The target was an arrestin-like N-terminal domain-containing protein from the PVC group, possibly a single domain of it. Its site consisted mainly of strands, with adjoining loops.

Target sequence: MDTLTIQLEQNKTALRPGDVVAGTVSWKLEEQVRQVELRLLWYTQGKGDEDAGLVETMTFAQPSLSDQRSFRFTLPNGPYSFSGSLISLTWTLELSTRPGDNCERKEITVSPTGREILLQGLTDEDVKLPFGLKVPTGSP

Starting antibody Fv (VH and VL): VH: QVQLVQSGAEVKKPGSSVKVSCKASGYGFILPDAHWVRQAPGQGLEWIGYILVDIGYTEYNQKFKDKATITADESTNTAYMELSSLRSEDTAVYYCARLFGDDNYWGQGTLVTVSS VL: DIQMTQSPSTLSASVGDRVTITCSASSSIKSVHWYQQKPGKAPKLLIYTTSKLQSGVPARFSGSGSGTEFTLTISSLQPDDFATYYCHQDSATTDTFGQGTKVEVK

Backbone model:
């Protein structure tokens, strides 16, 4: 069937705000499509309202049935990737076609350390974070 | 939450022109494309055309090729549609929309009234 | 250009009825999308890519079809479902909406 591929430069999936996420996307389609769209987005999962942000988009109008294209996106200052017992925030790249319902995804981690922030397991220390801090409270 | 916010209602004389704006808002949202759809009073939806905002590529319904001009300004996250040589039959609500699978958002609509 | 013809144009129904709306394309298309519109409001997506339910849309809505014939079904009509419904294709280089089907109280 259709083949959609996202390949990150040096397989780098751990990134910091302000870093460049870069790589190539490729496709081999059985039928002509109207556009191919690469999206950089984040979304939350868990209790409460789910939220999402569409951060960057690259579009390819009237694409060839087979092609390979490079991309470079500069990551914003936030939000950060995290996992908690009640809610998590995930960053991903998505490559999709219009029309069609196939989507290729590549998850990345965006945080000040390049590691996902874990909200579970807060233990014996009080976390003294300044009011208005951008990162979720957690156990560093 | 993504919102498409359109400019306000317009009353125009025949032969004049109007430019409707559609600004996308929401934390971190970049509008990838904008479609324009009209609905005359008591009538159905008519697709006018679209623009791919990042590259400026446009397609139009043949009926509107000499009537509508769709543009965008990526830096302000805003799409525009200009209607020229207005006639009374151009009286309608004009919607902007993102129409890409489940990624589907509509503006509130802009009423354009053309009368003497 | 691809013509999209909906049937029926108007449908009278009661709460609890099974409602079926059809959309015929002038030539074969890959898929359709279905919208609900209430007076004074923008259209709302119900079904995308023929059969996929949009987030937040009740499970009583479903879609099916292929080629030139597509259907929207409401399994048990609710008071909130009295509205106008449109099919939409974006398989060609230009988009087309059907002329609409008004579902009204019997």
């Amino acid at each position: 069937m259709d083949t959609l591929t996202i390949q990150l430069e040096q397989n780098k999936t751990a990134l910091r705000p302000g870093d460049v996420v870069a790589g190539t996307v490729s496709w081999k389609l059985e039928e002509q499509v109207r556009q191919v769209e690469l999206r950089l987005l984040w979304y939350t999962q868990g209790k409460g309202d789910e939220d999402a942000g569409l951060v960057e988009t690259m579009t390819f109008a009237q694409p060839s049935l087979s092609d390979q294209r490079s991309f470079r996106f500069t990551l914003p200052n936030g939000p950060y990737s995290f996992s908690g017992s009640l809610i998590s925030l995930t960053w991903t790249l998505e490559l999709s076609t219009r029309p069609g319902d196939n989507c290729e995804r590549k998850e990345i981690t965006v945080s000040p350390t390049g590691r996902e922030i874990l909200l579970q397991g807060l233990t014996d220390e009080d976390v003294k974070l300044p009011f208005g801090l951008k990162v979720p409270t957690g156990s560093p | 939450q993504v919102q498409l916010v359109q400019s306000g209602a317009e009353v125009k004389k025949p032969g004049s022109s109007v430019k409707v704006s559609c600004k996308a808002s929401g934390y971190g949202f970049i509008l990838p494309d904008a479609h324009w759809v009209r609905q005359a009073p008591g009538q159905g939806l008519e697709w006018i055309g679209y623009i791919l905002v990042d590259i400026g590529y446009t397609e139009y319904n043949q009926k509107f090729k000499d009537k509508a001009t769709i543009t965008a300004d990526e830096s302000t996250n805003t799409a525009y549609m200009e209607l020229s040589s207005l006639r009374s039959e151009d009286t309608a609500v004009y919607y902007c929309a993102r129409l890409f699978g489940d990624d589907n958002y509509w503006g509130q609509g802009t009423l354009v009234t053309v009368s003497s | 250009d691809i013509q999209m013809t909906q049937s029926p144009s108007t449908l009278s129904a009661s709460v609890g009825d099974r409602v079926t709306i059809t959309c015929s394309a002038s030539s074969s298309i890959k898929s359709v999308h279905w919208y609900q519109q209430k007076p004074g409001k923008a259209p709302k997506l119900l079904i995308y890519t023929t059969s996929k339910l949009q987030s937040g849309v009740p499970a009583r809505f479903s879609g099916s079809g292929s080629g030139t014939e597509f259907t929207l079904t409401i399994s048990s009509l609710q008071p909130d479902d009295f509205a106008t419904y449109y099919c939409h294709q974006d398989s060609a280089t230009t988009d087309t909406f059907g002329q609409g089907t008004k579902v009204e109280v019997k």

Numbering is sequential along each chain, and residues not marked VH or VL belong to the target. All structures and outcomes were computed, and none was confirmed by experiment.

Initially, VH F29 and VH P32 lay against target L54, VH R98 formed a salt bridge with target E37, and VL D90 and VL D95 paired with target R98 and R34, respectively. Each mutant was made from, and compared with, the best design so far.

Once VH G28Y and VL A92S were introduced, the binder was predicted to bind much more tightly, and both changes were kept. The glycine had only grazed target L54 and V55. The tyrosine rested against W42, V55, P76, G78 and P79, with hydrogen bonds to the V55 and G78 backbones. VL S92 retained the alanine's backbone hydrogen bond to R34. Covering a largely nonpolar patch plausibly helped, although this mutant did not separate the changes.

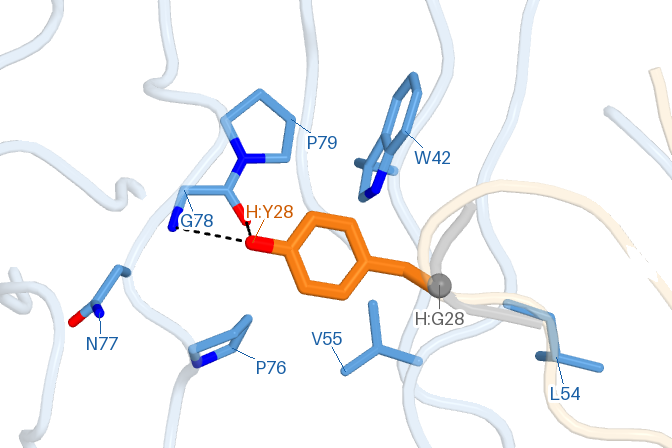
VH G28Y with target W42, L54, V55 and P76 to P79, showing the old side chain in gray, the new one in orange and target residues in blue. Each close-up shows one of several predicted models, with close polar atoms joined by dashes; some don't hold up in repeat predictions, and the text doesn't count them.

For VH L52N, the result was much poorer predicted binding, and the leucine stayed. It had contacted target A61, whereas the mutant could not be placed reliably. A polar amide may have been ill suited to that small nonpolar contact.

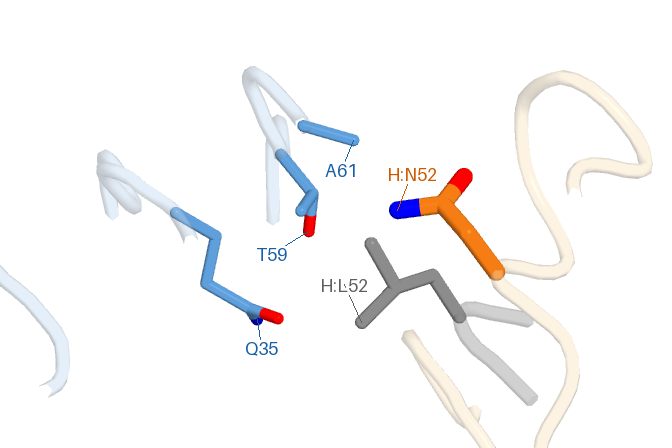
VH L52N with target Q35, T59 and A61.

Introducing VH E59R gave much looser modelled binding, and the change was dropped. The glutamate had no persistent target contact and the mutant's placement was uncertain, so the contacts did not explain the loss.

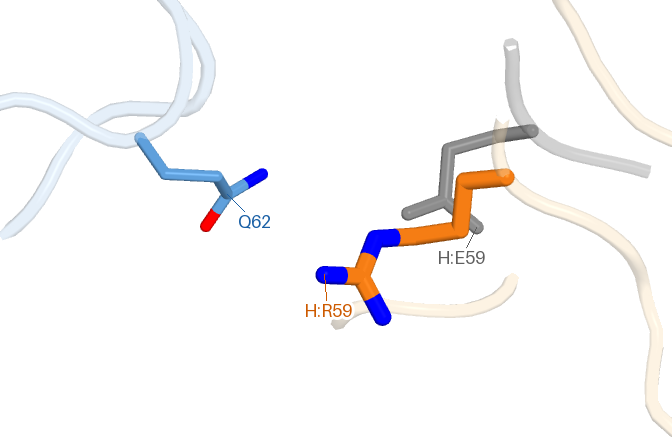
VH E59R with target Q62.

Carrying VH G101Y and VH D102K, the binder was expected to bind more readily, and this became the best design so far. Neither original residue had engaged the target steadily. The tyrosine lay along T97, R98 and P99 and hydrogen-bonded to the T97 and G100 backbones, while the lysine sat near the similarly charged R105. The tyrosine's contacts looked more favorable, but neither change was tested alone.

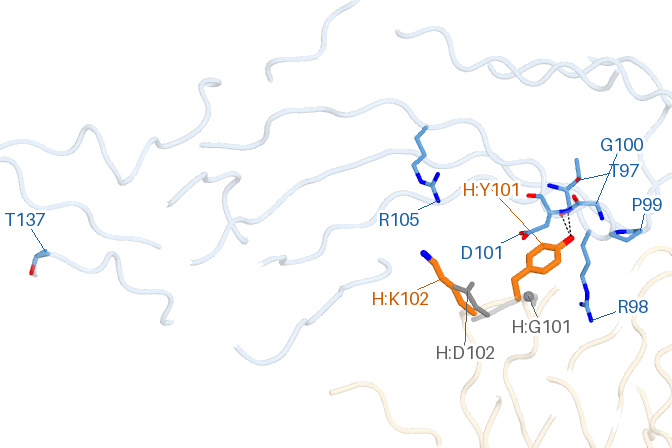
VH G101Y and VH D102K with target T97 to D101 and R105.

The VH Y28G mutant showed reduced predicted binding, so the tyrosine was retained. Reversion exchanged contacts with target V55, P76, G78 and P79, and a backbone hydrogen bond with L54, for a glancing approach to L54 and V55. Because VL S92 remained, this indicated a contribution from the tyrosine itself.

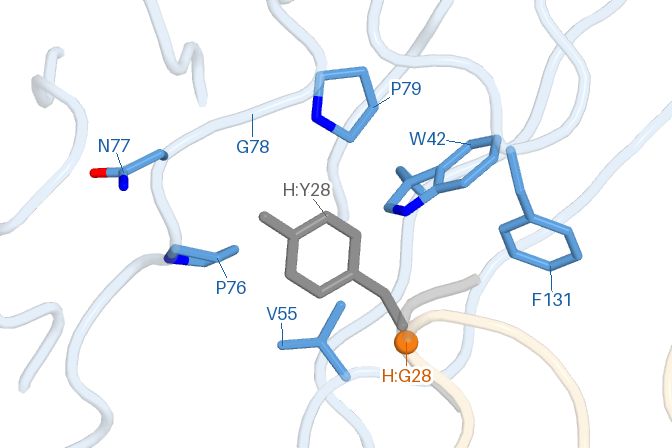
VH Y28G with target W42, V55, P76 to P79 and F131.

Once VH D33Y was introduced, the binder was modelled as binding far more loosely, and the change was discarded. The aspartate had sat near the like charge of target E37. Tyrosine removed that charge but yielded no dependable bound structure, perhaps because its ring was too bulky.

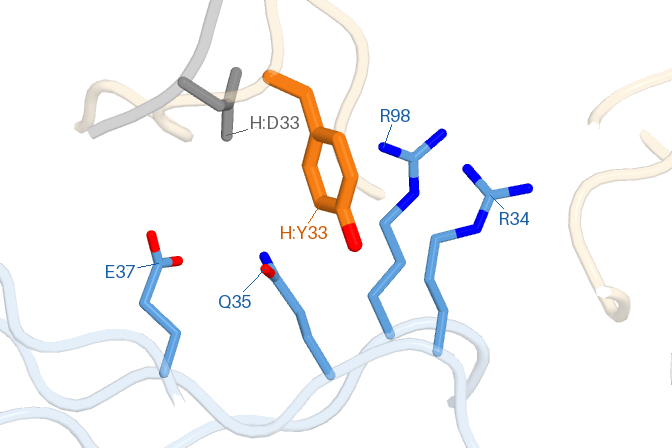
VH D33Y with target R34, Q35, E37 and R98.

For VH Y50Q, the outcome was improved predicted binding, and the change was carried forward. The tyrosine had leaned against target R34, whereas glutamine hydrogen-bonded to R34 and Q35. A flexible amide appeared to suit this polar spot. Nearby, VH L52 gained contact with Q35 and VL T94 a backbone hydrogen bond to R34, although hydrogen bonds from VH H35 to target R98 and from VH E59 to Q62 were lost.

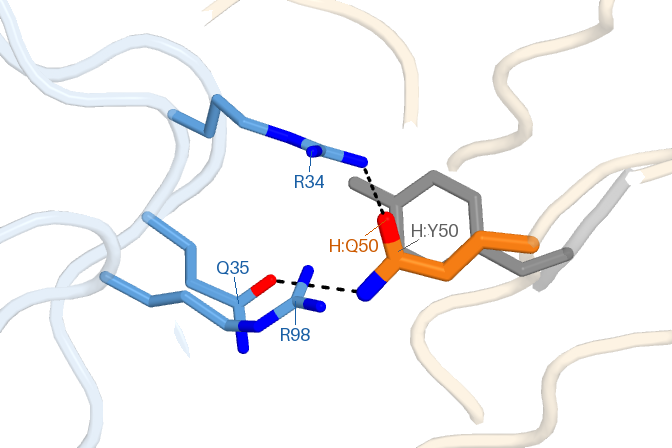
VH Y50Q with target R34, Q35 and R98.

Introducing VL I29V left computed binding about the same, and the isoleucine stayed. Neither side chain made lasting contact with the target, consistent with a conservative change outside the interface.

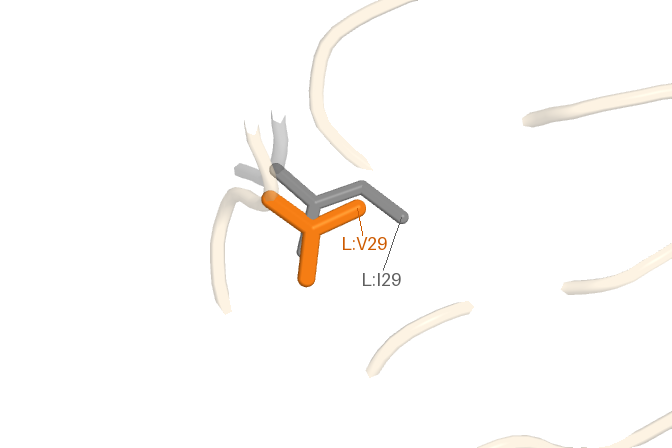
VL I29V, with no target residue close enough to be drawn.

With VH Y101W and VL D95G, the binder was expected to bind much less readily, and neither change was kept. Tryptophan lost the tyrosine's hydrogen bonds to the target T97 and G100 backbones and lay instead against D101, N102 and C103. Glycine removed the aspartate's salt bridges with target R34 and R98. Either loss, or both, could have been responsible.

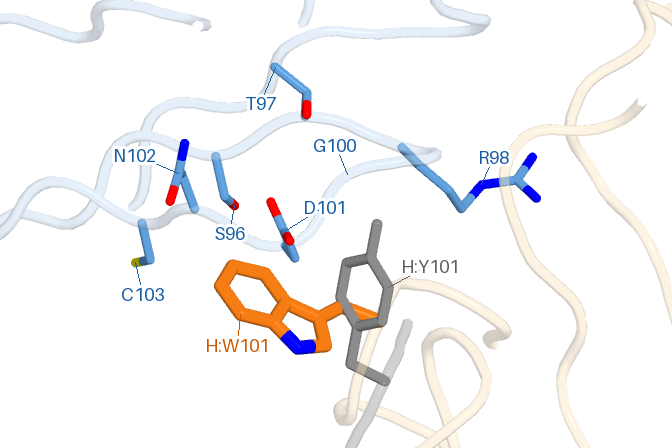
VH Y101W with target S96 to R98 and G100 to C103.

The VH F100Q mutant showed reduced modelled binding and was set aside. The phenyl ring had pressed against target E37, S96 and R98, which glutamine only brushed. Neighboring VH Y101 also lost its hold on T97 and R98, suggesting that the ring both filled space and supported the loop.

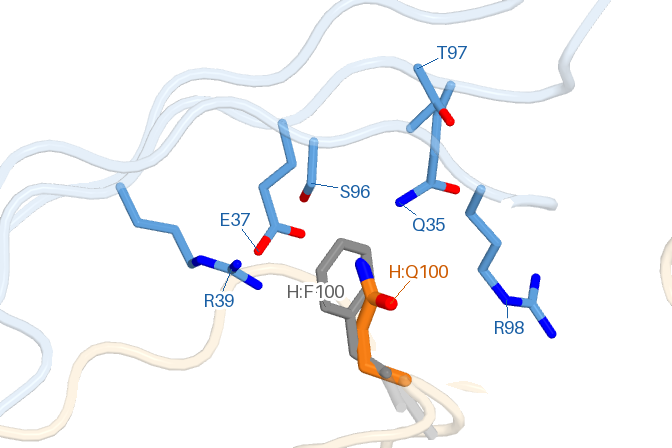
VH F100Q with target Q35, E37, R39 and S96 to R98.

Once VH D33E and VL T94D were introduced, the binder was predicted to bind about as before, and neither was adopted. The longer glutamate hydrogen-bonded to target Q35 but remained near the negative E37. VL D94 kept the threonine's backbone hydrogen bond to R34. Gains and losses may have cancelled, as VH E59 acquired a salt bridge with R34 while VH Q50 lost its hydrogen bond there.

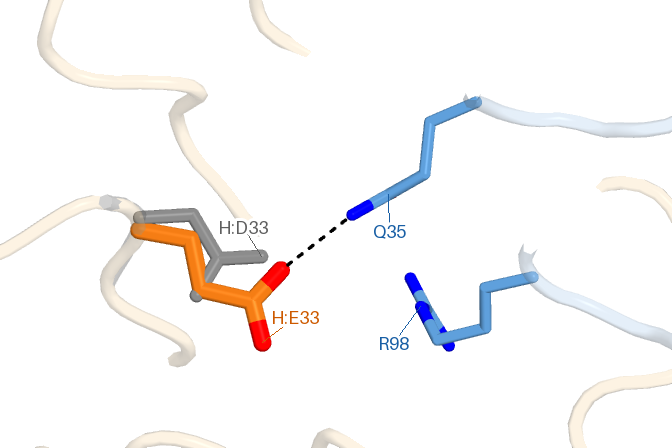
VH D33E with target Q35 and R98.

For VH L52Q with VH Y57S, the result was much poorer computed binding, and both were rejected. Glutamine traded the leucine's packing against target Q35 and A61 for a hydrogen bond to Q35 and contact with T59. Serine preserved neither the tyrosine's contact with A61 and Q62 nor its hydrogen bond to Q62. Uncovering A61 was a plausible cost, shared by both changes.

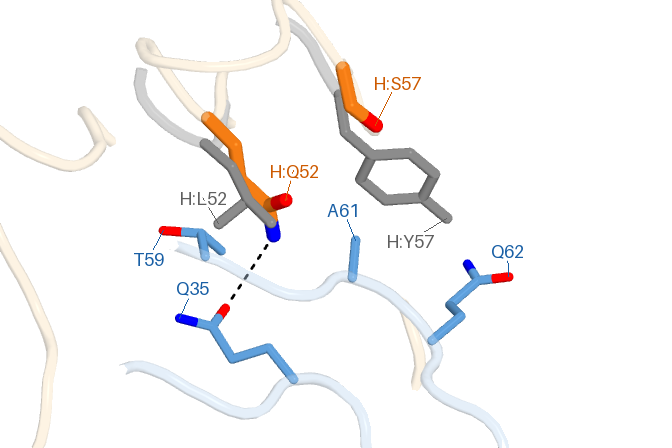
VH L52Q and VH Y57S with target Q35, T59, A61 and Q62.

Introducing VH L99Q and VL D95Y gave far looser predicted binding, and the pair was dropped. The leucine had made a backbone hydrogen bond to target R98, and the aspartate had formed salt bridges with R34 and R98. No reliable arrangement emerged for the mutant, so loss of the negative charge remained only a possible cause.

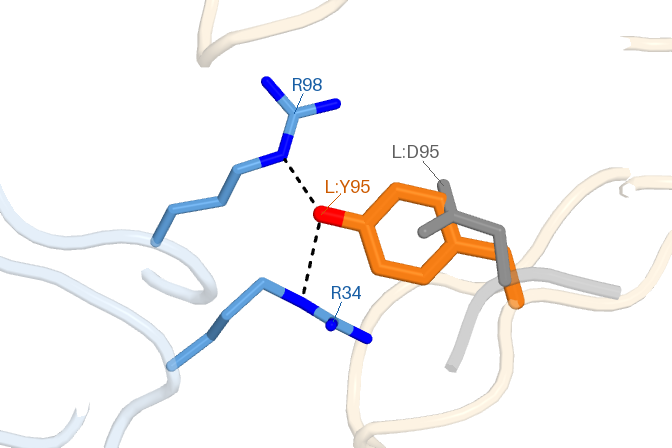
VL D95Y with target R34 and R98.

Carrying VH D54Y, the binder was expected to bind much less readily, and the aspartate stayed. It had fitted against target T59, hydrogen-bonding to both backbone and side chain, whereas tyrosine merely skimmed T57. The large ring apparently could not reproduce the short carboxylate's bonding geometry.

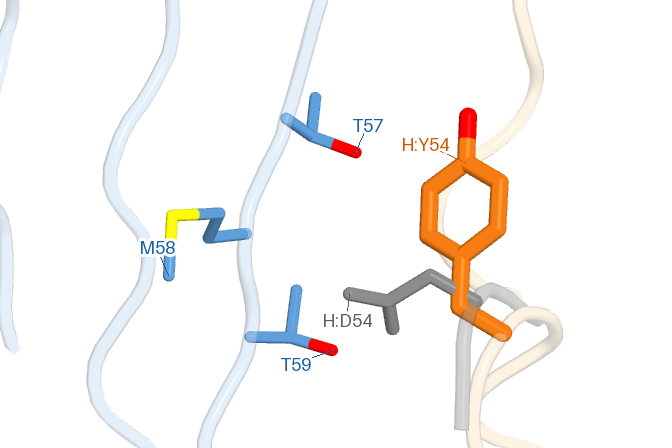
VH D54Y with target T57, M58 and T59.

The VH D33S mutant showed improved predicted binding and became the best design so far. Serine made only marginal contact with target Q35 and E37, but removed the negative charge beside E37. Relief of repulsion without tyrosine's bulk was the likely benefit. Among other shifts, VH E59 gained a salt bridge with R34 and VL T49 a hydrogen bond to D101, while VH Y28 lost its backbone hydrogen bond with L54.

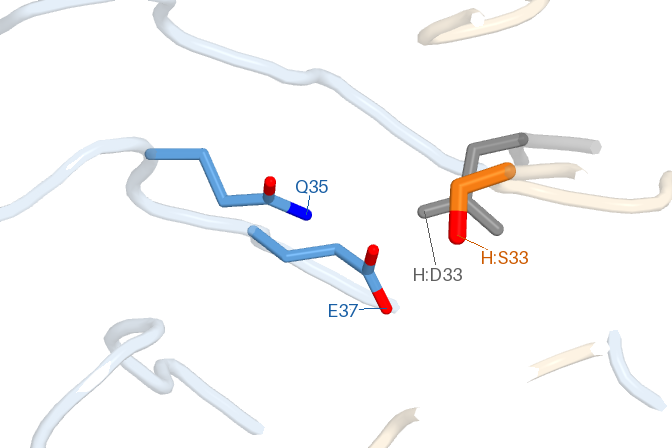
VH D33S with target Q35 and E37.

Once VL D90N and VL D95G were introduced, the binder was modelled as binding far more loosely, and both aspartates were retained. Together they had formed salt bridges with target R34 and R98. The mutant sat differently on the target, with the asparagine against G100 and D101 and the glycine making no stable contact. This suggested that the acidic pair helped orient the antibody.

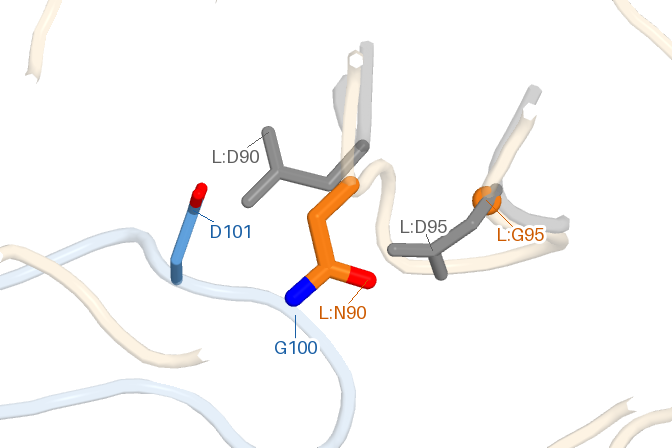
VL D90N and VL D95G with target G100 and D101, the old binder laid onto the new pose.

For VH S33T, predicted binding was essentially unaffected, and serine stayed. Like serine, threonine touched target Q35 and E37 only lightly, consistent with room for either small, uncharged side chain.

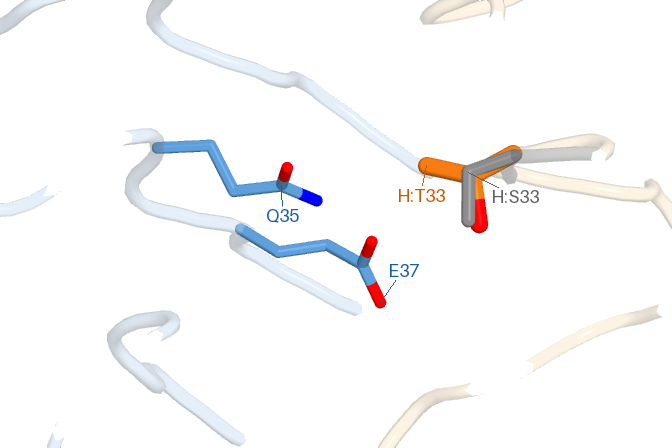
VH S33T with target Q35 and E37.

The best design overall combined VH G28Y, VH D33S, VH Y50Q, VH G101Y, VH D102K and VL A92S. Its predicted binding was far better than that of the starting design, and its interface was modelled with confidence.

Final sequence: VH: QVQLVQSGAEVKKPGSSVKVSCKASGYYFILPSAHWVRQAPGQGLEWIGQILVDIGYTEYNQKFKDKATITADESTNTAYMELSSLRSEDTAVYYCARLFYKDNYWGQGTLVTVSS VL: DIQMTQSPSTLSASVGDRVTITCSASSSIKSVHWYQQKPGKAPKLLIYTTSKLQSGVPARFSGSGSGTEFTLTISSLQPDDFATYYCHQDSSTTDTFGQGTKVEVK

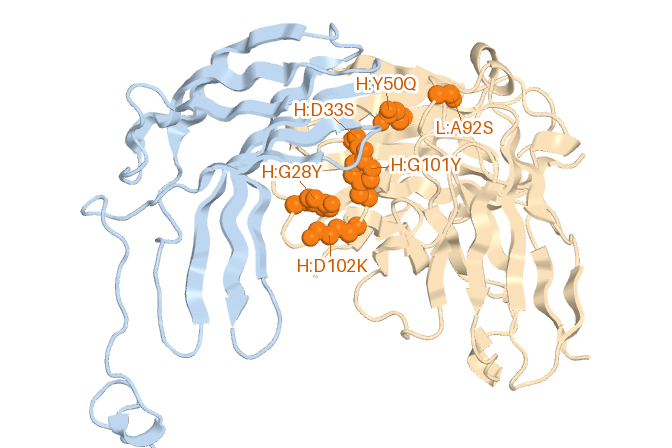
The whole final complex, with the target in pale blue, the binder in pale orange and side chains that differ from the start as orange spheres.

Taken together, the predictions favored aromatic side chains at VH 28, near target L54 and V55, and at VH 100, against E37, S96 and R98. They also favored a glutamine at VH 50 bonding to Q35, an aspartate at VH 54 bonding to T59, a nonpolar leucine at VH 52 against A61, and a small neutral residue at VH 33 beside E37. Paired changes pointed less directly to tyrosines at VH 57, by A61 and Q62, and at VH 101, along T97 to G100, and to acidic residues at VL 90 and VL 95 facing target R34 and R98. The predictions disfavored removing those acids, losing the rings at VH 28 or VH 100, leaving a negative charge at VH 33, and placing tyrosine at VH 33 or VH 54, a polar amide at VH 52 or arginine at VH 59.